# Designing a minibinder for a NusG-like domain

Our target was a NusG-like N-terminal domain-containing protein from Gammaproteobacteria.

Target sequence: MTWYDLQHKPAQGDRALAHLQNQDVDCFYPKVQVEKIKSGKRAQKLEPLFRGYMFVNLEQTDPNWAKIRSTRGVLRVVSFANKPAAISDEIIQHVKDSLNAITQQGGLKHGEAVQMSEGAFEGINAVFQAYDGEERAIVLISFMQKHQRVKVPVSAIKR

Starting minibinder: MSPFERLEEMLERVLSRMRRRFPEVPPEVQRRLREIARRIQGLFAEIRRLQQQPPSPETRFLADYLGIAAMMLLDEVERLLEEDARRQRRAQ

The structures and binding effects I'll describe may be plausible, but all were computed, not measured.

## Met72→Ile

Let's begin on the binder's third helix, where Met72 rested against target Phe50, Tyr53 and Tyr131. Versus the starting design, Met72→Ile was predicted to bind far better, and we kept it. Isoleucine held Phe50 and Tyr53 but released Tyr131, and the binder shifted, losing second-helix contacts. Perhaps a shorter, stiffer side chain seated better against those rings.

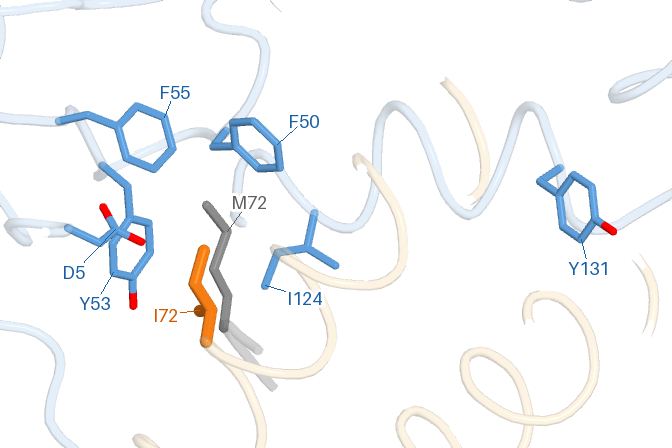
Met72→Ile (old side chain gray, new orange) with target residues in blue, including Phe50, Tyr53 and Tyr131. Throughout, dashed lines are the polar contacts of just the one model drawn; a bond that most other predictions lack is treated as absent in the text.

## Glu78→Leu

Further along that helix, Glu78 hydrogen-bonded to the backbone of target Ala81. Honestly, the Glu78→Leu mutant looked like a big step backward in predicted binding. Leucine leaned on target Phe80, but that bond vanished, as did one from binder Asp75 to target Ser79. Greasy contact apparently could not replace those polar anchors.

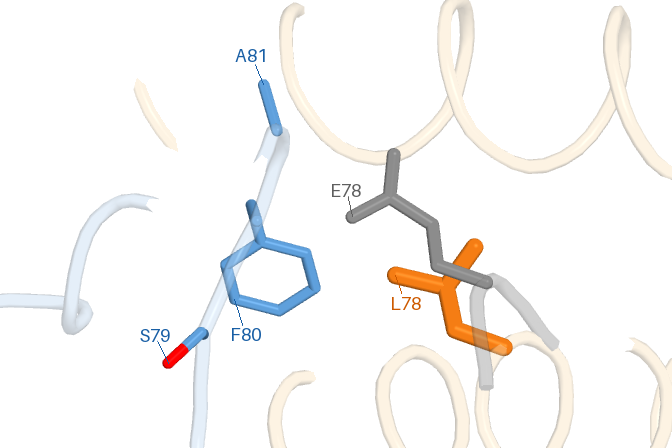
Glu78→Leu beside target Ser79, Phe80 and Ala81.

## Met71→Ala

Binder Met71 lay against target Ala85 and Ile87. The predicted effect of Met71→Ala was strongly unfavorable for binding. No reliable pose emerged; a lone methyl probably left this hydrophobic patch unfilled.

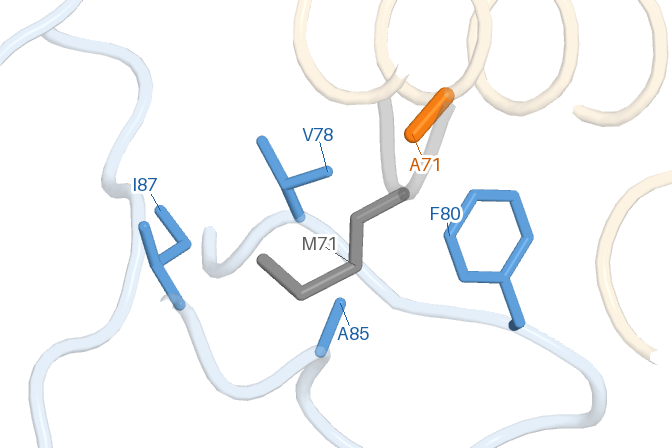
Met71→Ala near target Phe80, Ala85 and Ile87.

## Asp64→Gln

Binder Asp64 touched target Ile91 and hydrogen-bonded to His94. The computed consequence of Asp64→Gln was greatly weakened binding. The mutant could not be placed with confidence, possibly because glutamine was too long to fit against this target helix.

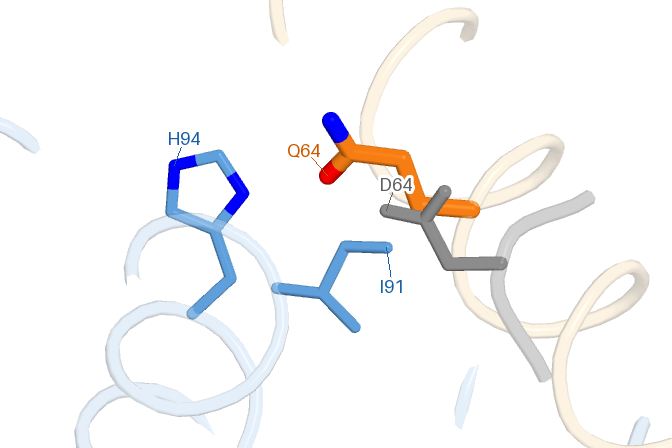
Asp64→Gln beside target Ile91 and His94.

## Arg49→Tyr

On the binder's second helix, Arg49 had no lasting contact with the target. Versus the best design so far, Arg49→Tyr was predicted to bind about equally well, so arginine stayed. Tyrosine found no steady partner either, and contacts gained elsewhere brought no clear benefit.

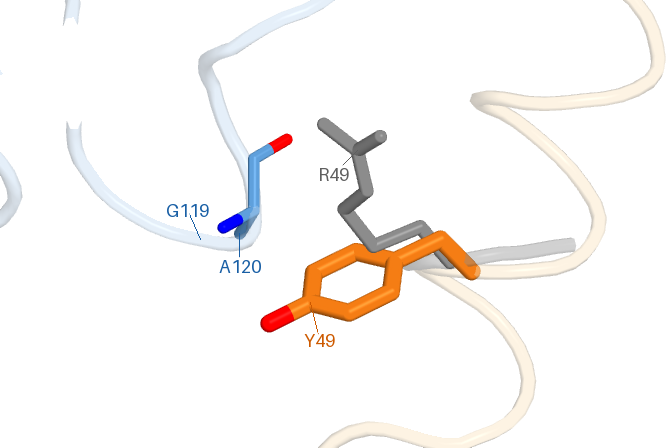
Arg49→Tyr with target Gly119 and Ala120, the old binder overlaid on the new pose.

## Glu78→Ile

Back to binder Glu78 and its hydrogen bond to target Ala81. The Glu78→Ile mutant looked like a step backward for modelled binding. Isoleucine made no stable contact, and like leucine it could not accept a hydrogen bond, the likely shared problem.

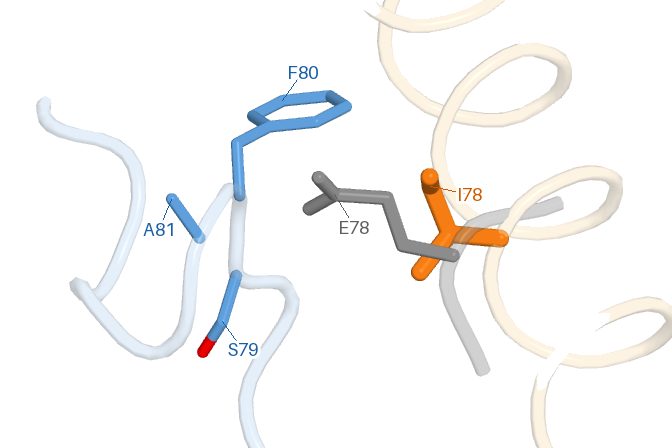
Glu78→Ile alongside target Ser79, Phe80 and Ala81.

## Glu9→Asp, Asp75→Glu and Glu76→Lys

Binder Glu9 grazed target Phe80, while Glu76 had no regular partner. Asp75 formed a salt bridge with target Arg76, touched Val78 and bonded to the Ser79 backbone. The predicted effect of this trio was favorable, and all three changes went forward.

Glu75 kept the bridge and Val78, lost the Ser79 bond and reached Phe80. Lys76 brushed target Tyr53, and Asp9 made no steady contact. The longer acid may have helped, but nothing isolated it.

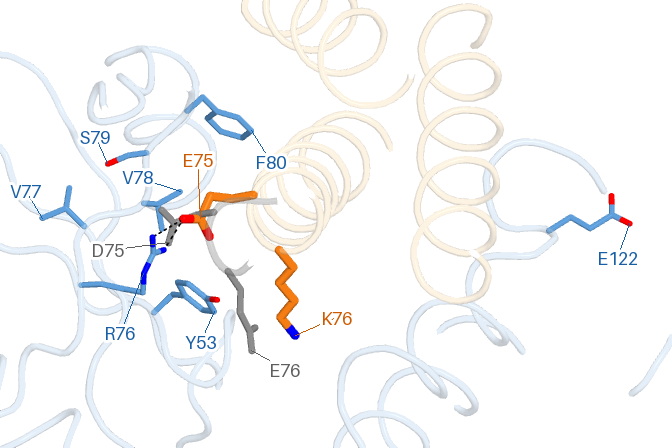
Asp75→Glu and Glu76→Lys near target Tyr53, Arg76, Val78 and Phe80.

## Leu43→Arg, Leu62→Tyr, Ile68→Met and Arg79→Asn

Binder Leu43 touched target Val127, Leu62 touched Phe143, and Ile68 nestled among Phe50, Phe55 and Ile91. Binder Arg79 lay against the like-charged target Arg76. Together, these changes had the computed consequence of much weaker binding, with no trustworthy pose. Disturbed hydrophobic packing may have outweighed any relief of repulsion.

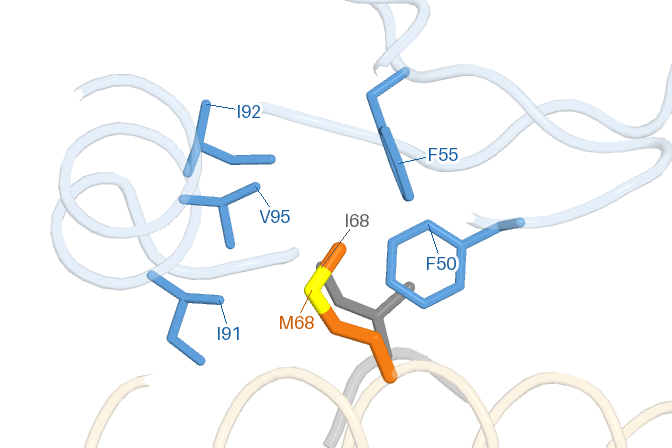
Ile68→Met among target Phe50, Phe55 and Ile91.

## Gly42→Trp, Asp64→Asn, Ala69→Asp and Glu75→Tyr

Binder Gly42 had no steady contact, Asp64 touched target Ile91, and Ala69 skimmed Phe50. Glu75 paired with target Arg76 and covered Val78 and Phe80. Versus the best design so far, this mutant was predicted to bind far worse, and its placement was uncertain. A charge beside Phe50 could have been costly, though any of the changes might be responsible.

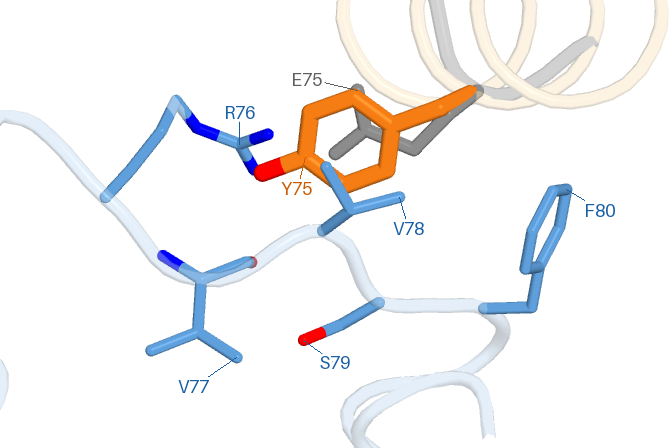
Glu75→Tyr near target Arg76, Val78 and Phe80, the mutant overlaid on the earlier pose.

## Met71→His, Ile72→Arg, Glu75→His and Arg79→Gln

Binder Met71 now touched target Asp5, Phe80 and Ile87, and Ile72 sat on Phe50 and Tyr53. Glu75 and Arg79 both met target Arg76. Honestly, this mutant looked like a major setback for predicted binding. It had no convincing pose, plausibly because polar groups replaced hydrophobic ones at 71 and 72 while the salt-bridging acid was removed.

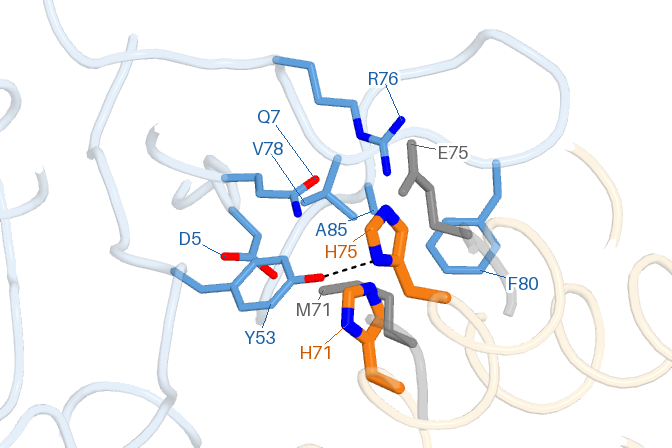
Glu75→His and Met71→His near target Asp5, Tyr53, Arg76 and Phe80.

## Glu75→Tyr

Now take Glu75→Tyr alone, replacing the binder acid that met target Arg76, Val78 and Phe80. Its predicted effect was favorable for binding, and we adopted it. Tyrosine hydrogen-bonded to target Gln7 and Arg76 while lying against Tyr53, Val78 and Phe80. A ring with a polar tip seemed to suit this mixed surface, so its earlier failure probably came from the accompanying changes.

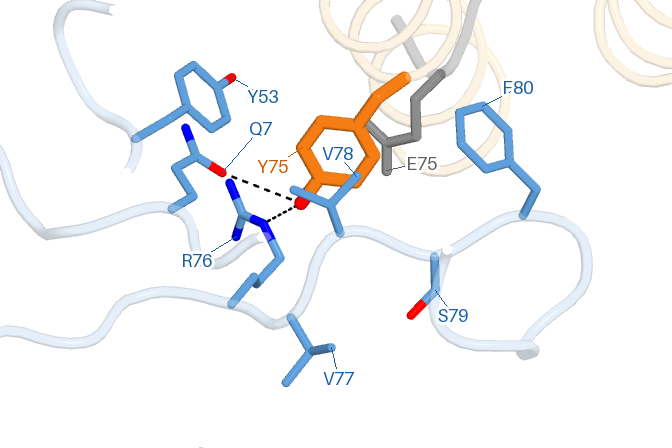
Glu75→Tyr among target Gln7, Tyr53, Arg76, Val78 and Phe80.

## Tyr65→Gly

Binder Tyr65 was tucked against target Leu49, Phe50 and Leu140. The modelled consequence of Tyr65→Gly was sharply weakened binding. Glycine scarcely reached Phe50, presumably leaving a hydrophobic gap, and may also have loosened the helix.

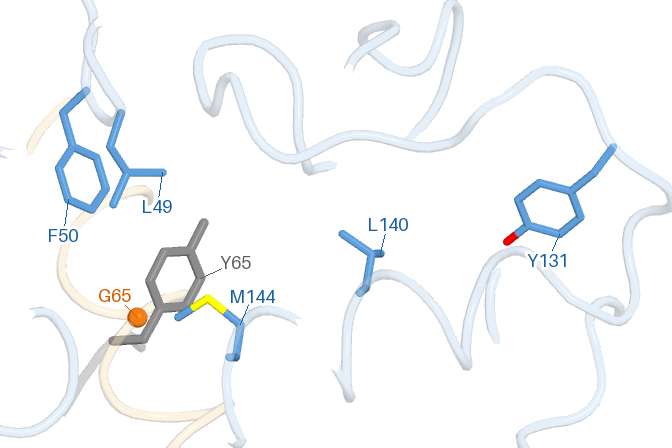
Tyr65→Gly with target Leu49, Phe50 and Leu140.

## Arg60→Ala, Phe61→Glu and Glu78→Phe

Binder Arg60 made a salt bridge with target Glu90 and a hydrogen bond to His94. Phe61 rested on target Val95 and Ser98, and Glu78 on Phe80. Versus the best design so far, this mutant was predicted to bind far worse. No dependable pose appeared. Lost polar partners or a charge against Val95 could each explain that.

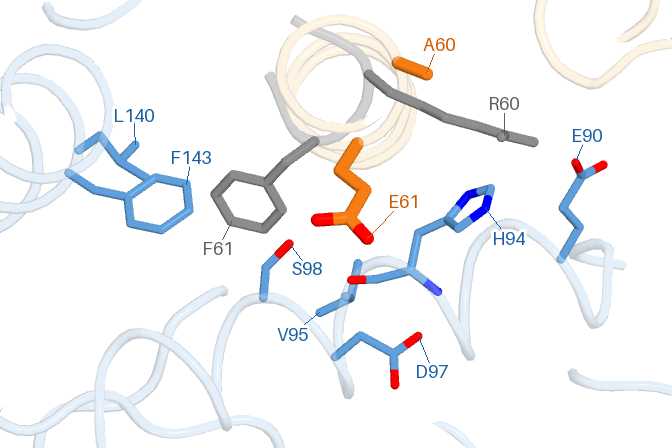
Phe61→Glu and Arg60→Ala near target Glu90, His94, Val95 and Ser98, the mutant overlaid on the earlier pose.

## Met10→Leu

From the binder's first helix, Met10 reached target Phe80. The Met10→Leu mutant looked like a wash in the predictions, so we kept methionine. Leucine touched the same ring, suggesting either hydrophobic side chain would serve.

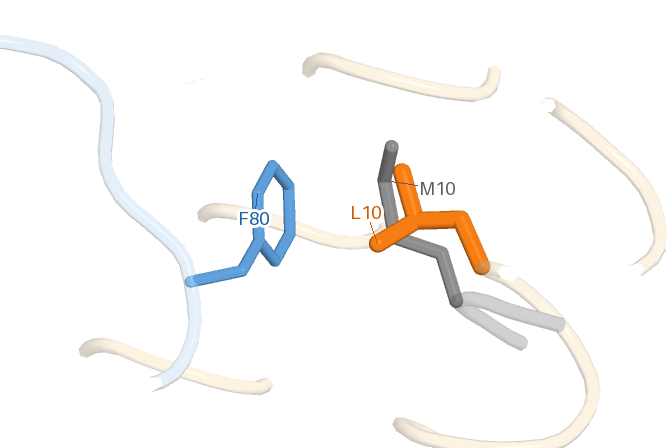
Met10→Leu beside target Phe80.

## Arg39→His

Arg39, on the binder's second helix, had no persistent target contact at this point. The predicted effect of Arg39→His was roughly neutral for binding, and we left it behind. Histidine touched target Ile138 and the shifted binder gained other contacts, but these apparently added little.

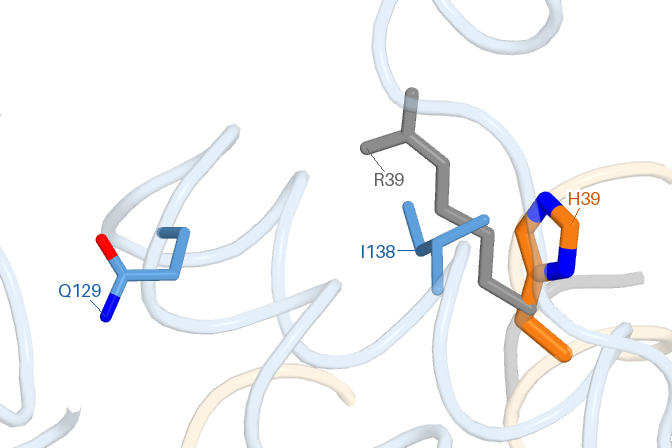
Arg39→His near target Gln129 and Ile138.

## Asp64→Ala, Ala69→Gln, Met71→Phe and Arg86→Glu

Binder Asp64 met target Ile91 and His94, Ala69 grazed Phe50, and Met71 touched Asp5, Phe80 and Ile87. Arg86 had no steady partner. The computed consequence of these changes was strengthened binding, and all four were retained.

Phe71 kept methionine's contacts and added target Val78 and Ala85. Gln69 settled onto Phe50, Ala64 kept Ile91 without the His94 bond, and Glu86 stayed unengaged. Binder Pro3 also gained target Glu90, and Phe4 gained Ile91. Fuller packing is a plausible reason, though no single change can claim the credit.

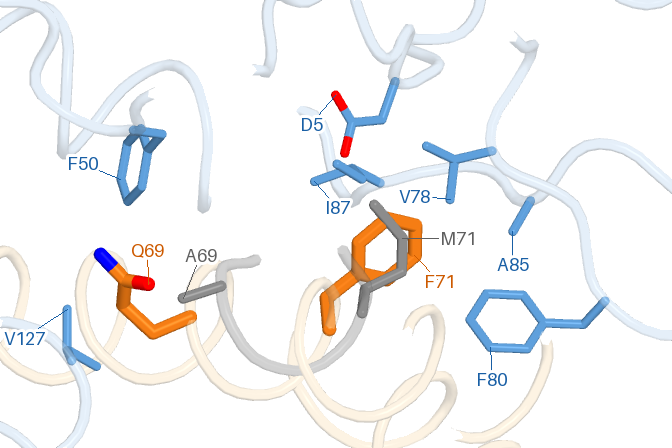
Met71→Phe and Ala69→Gln with target Phe50, Val78, Phe80, Ala85 and Ile87.

## Arg60→Thr, Ala64→His and Ile72→Lys

Binder Arg60 leaned on target His94, Ala64 on Ile91, and Ile72 on Phe50 and Tyr53. Versus the best design so far, this mutant was predicted to bind far worse, with no credible pose. Crowding at 64 or a buried charge at 72 would fit the earlier mutants, but neither was isolated here.

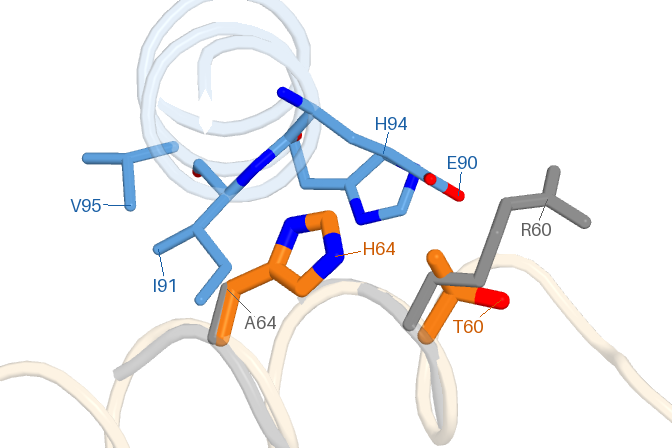
Ala64→His and Arg60→Thr near target Glu90, Ile91 and His94, the mutant overlaid on the earlier pose.

## Ala64→Asp, Gln69→Ala, Ile72→Met and Tyr75→Asp

These changes restored starting residues. Binder Ala64 had been touching target Ile91, Gln69 and Ile72 shared Phe50, and Tyr75 spanned Gln7, Tyr53, Arg76, Val78 and Phe80. Honestly, the mutant looked like a large step backward in predicted binding.

Asp64 regained the bond to target His94, and Asp75 the bridge to Arg76. But position 75 lost Gln7 and Tyr53, Ala69 hardly reached Phe50, and binder Phe71 slipped off Asp5 and Val78. The recovered polar pairs apparently could not make up for that.

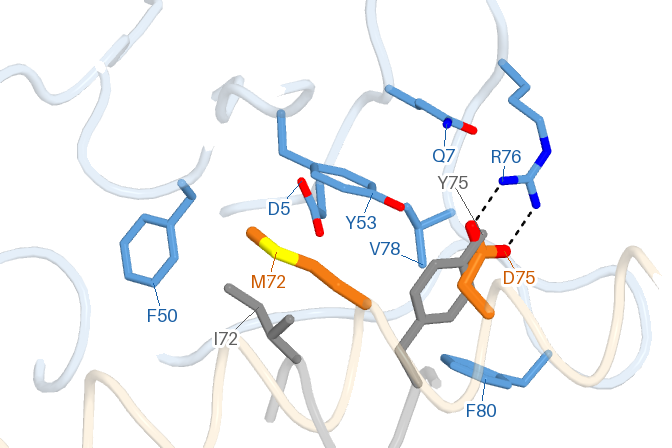
Tyr75→Asp and Ile72→Met near target Gln7, Phe50, Tyr53, Arg76 and Phe80.

## The design and its target

The best design overall carried Glu9→Asp, Asp64→Ala, Ala69→Gln, Met71→Phe, Met72→Ile, Asp75→Tyr, Glu76→Lys and Arg86→Glu. It had a confidently modelled interface and was predicted to bind far better than the start.

Final sequence: MSPFERLEDMLERVLSRMRRRFPEVPPEVQRRLREIARRIQGLFAEIRRLQQQPPSPETRFLAAYLGIQAFILLYKVERLLEEDAERQRRAQ

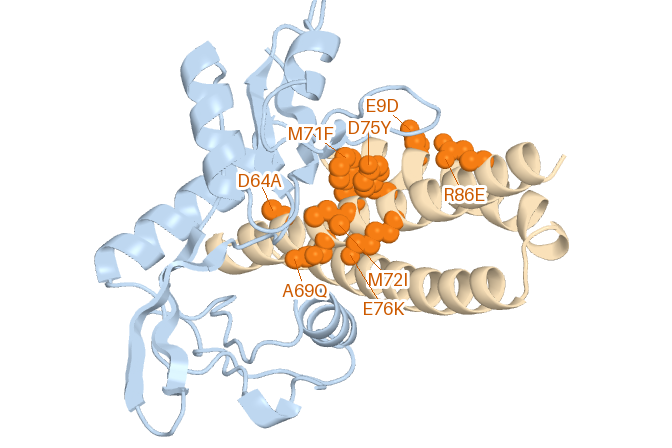
The final complex, with the target pale blue, the binder pale orange and side chains differing from the start as orange spheres.

So what did this target want? The predictions favored an interface carried by the binder's third helix: Tyr65 and Ile72 against target Phe50 and its neighbors, a large hydrophobic residue at 71 near Phe80 and Ile87, and Tyr75 combining packing with hydrogen bonds to Gln7 and Arg76. They also favored keeping binder Glu78 for the target's Ala81 backbone, and a compact residue at 64. Binder Phe61 and Ile68 supplied further hydrophobic contact, though they were only changed in groups.

The predictions argued against stripping binder positions 65 or 71, putting glutamine at 64, or placing leucine or isoleucine at 78. Less certainly, they argued against charges at 61, 69 and 72, which faced the target's hydrophobic surface.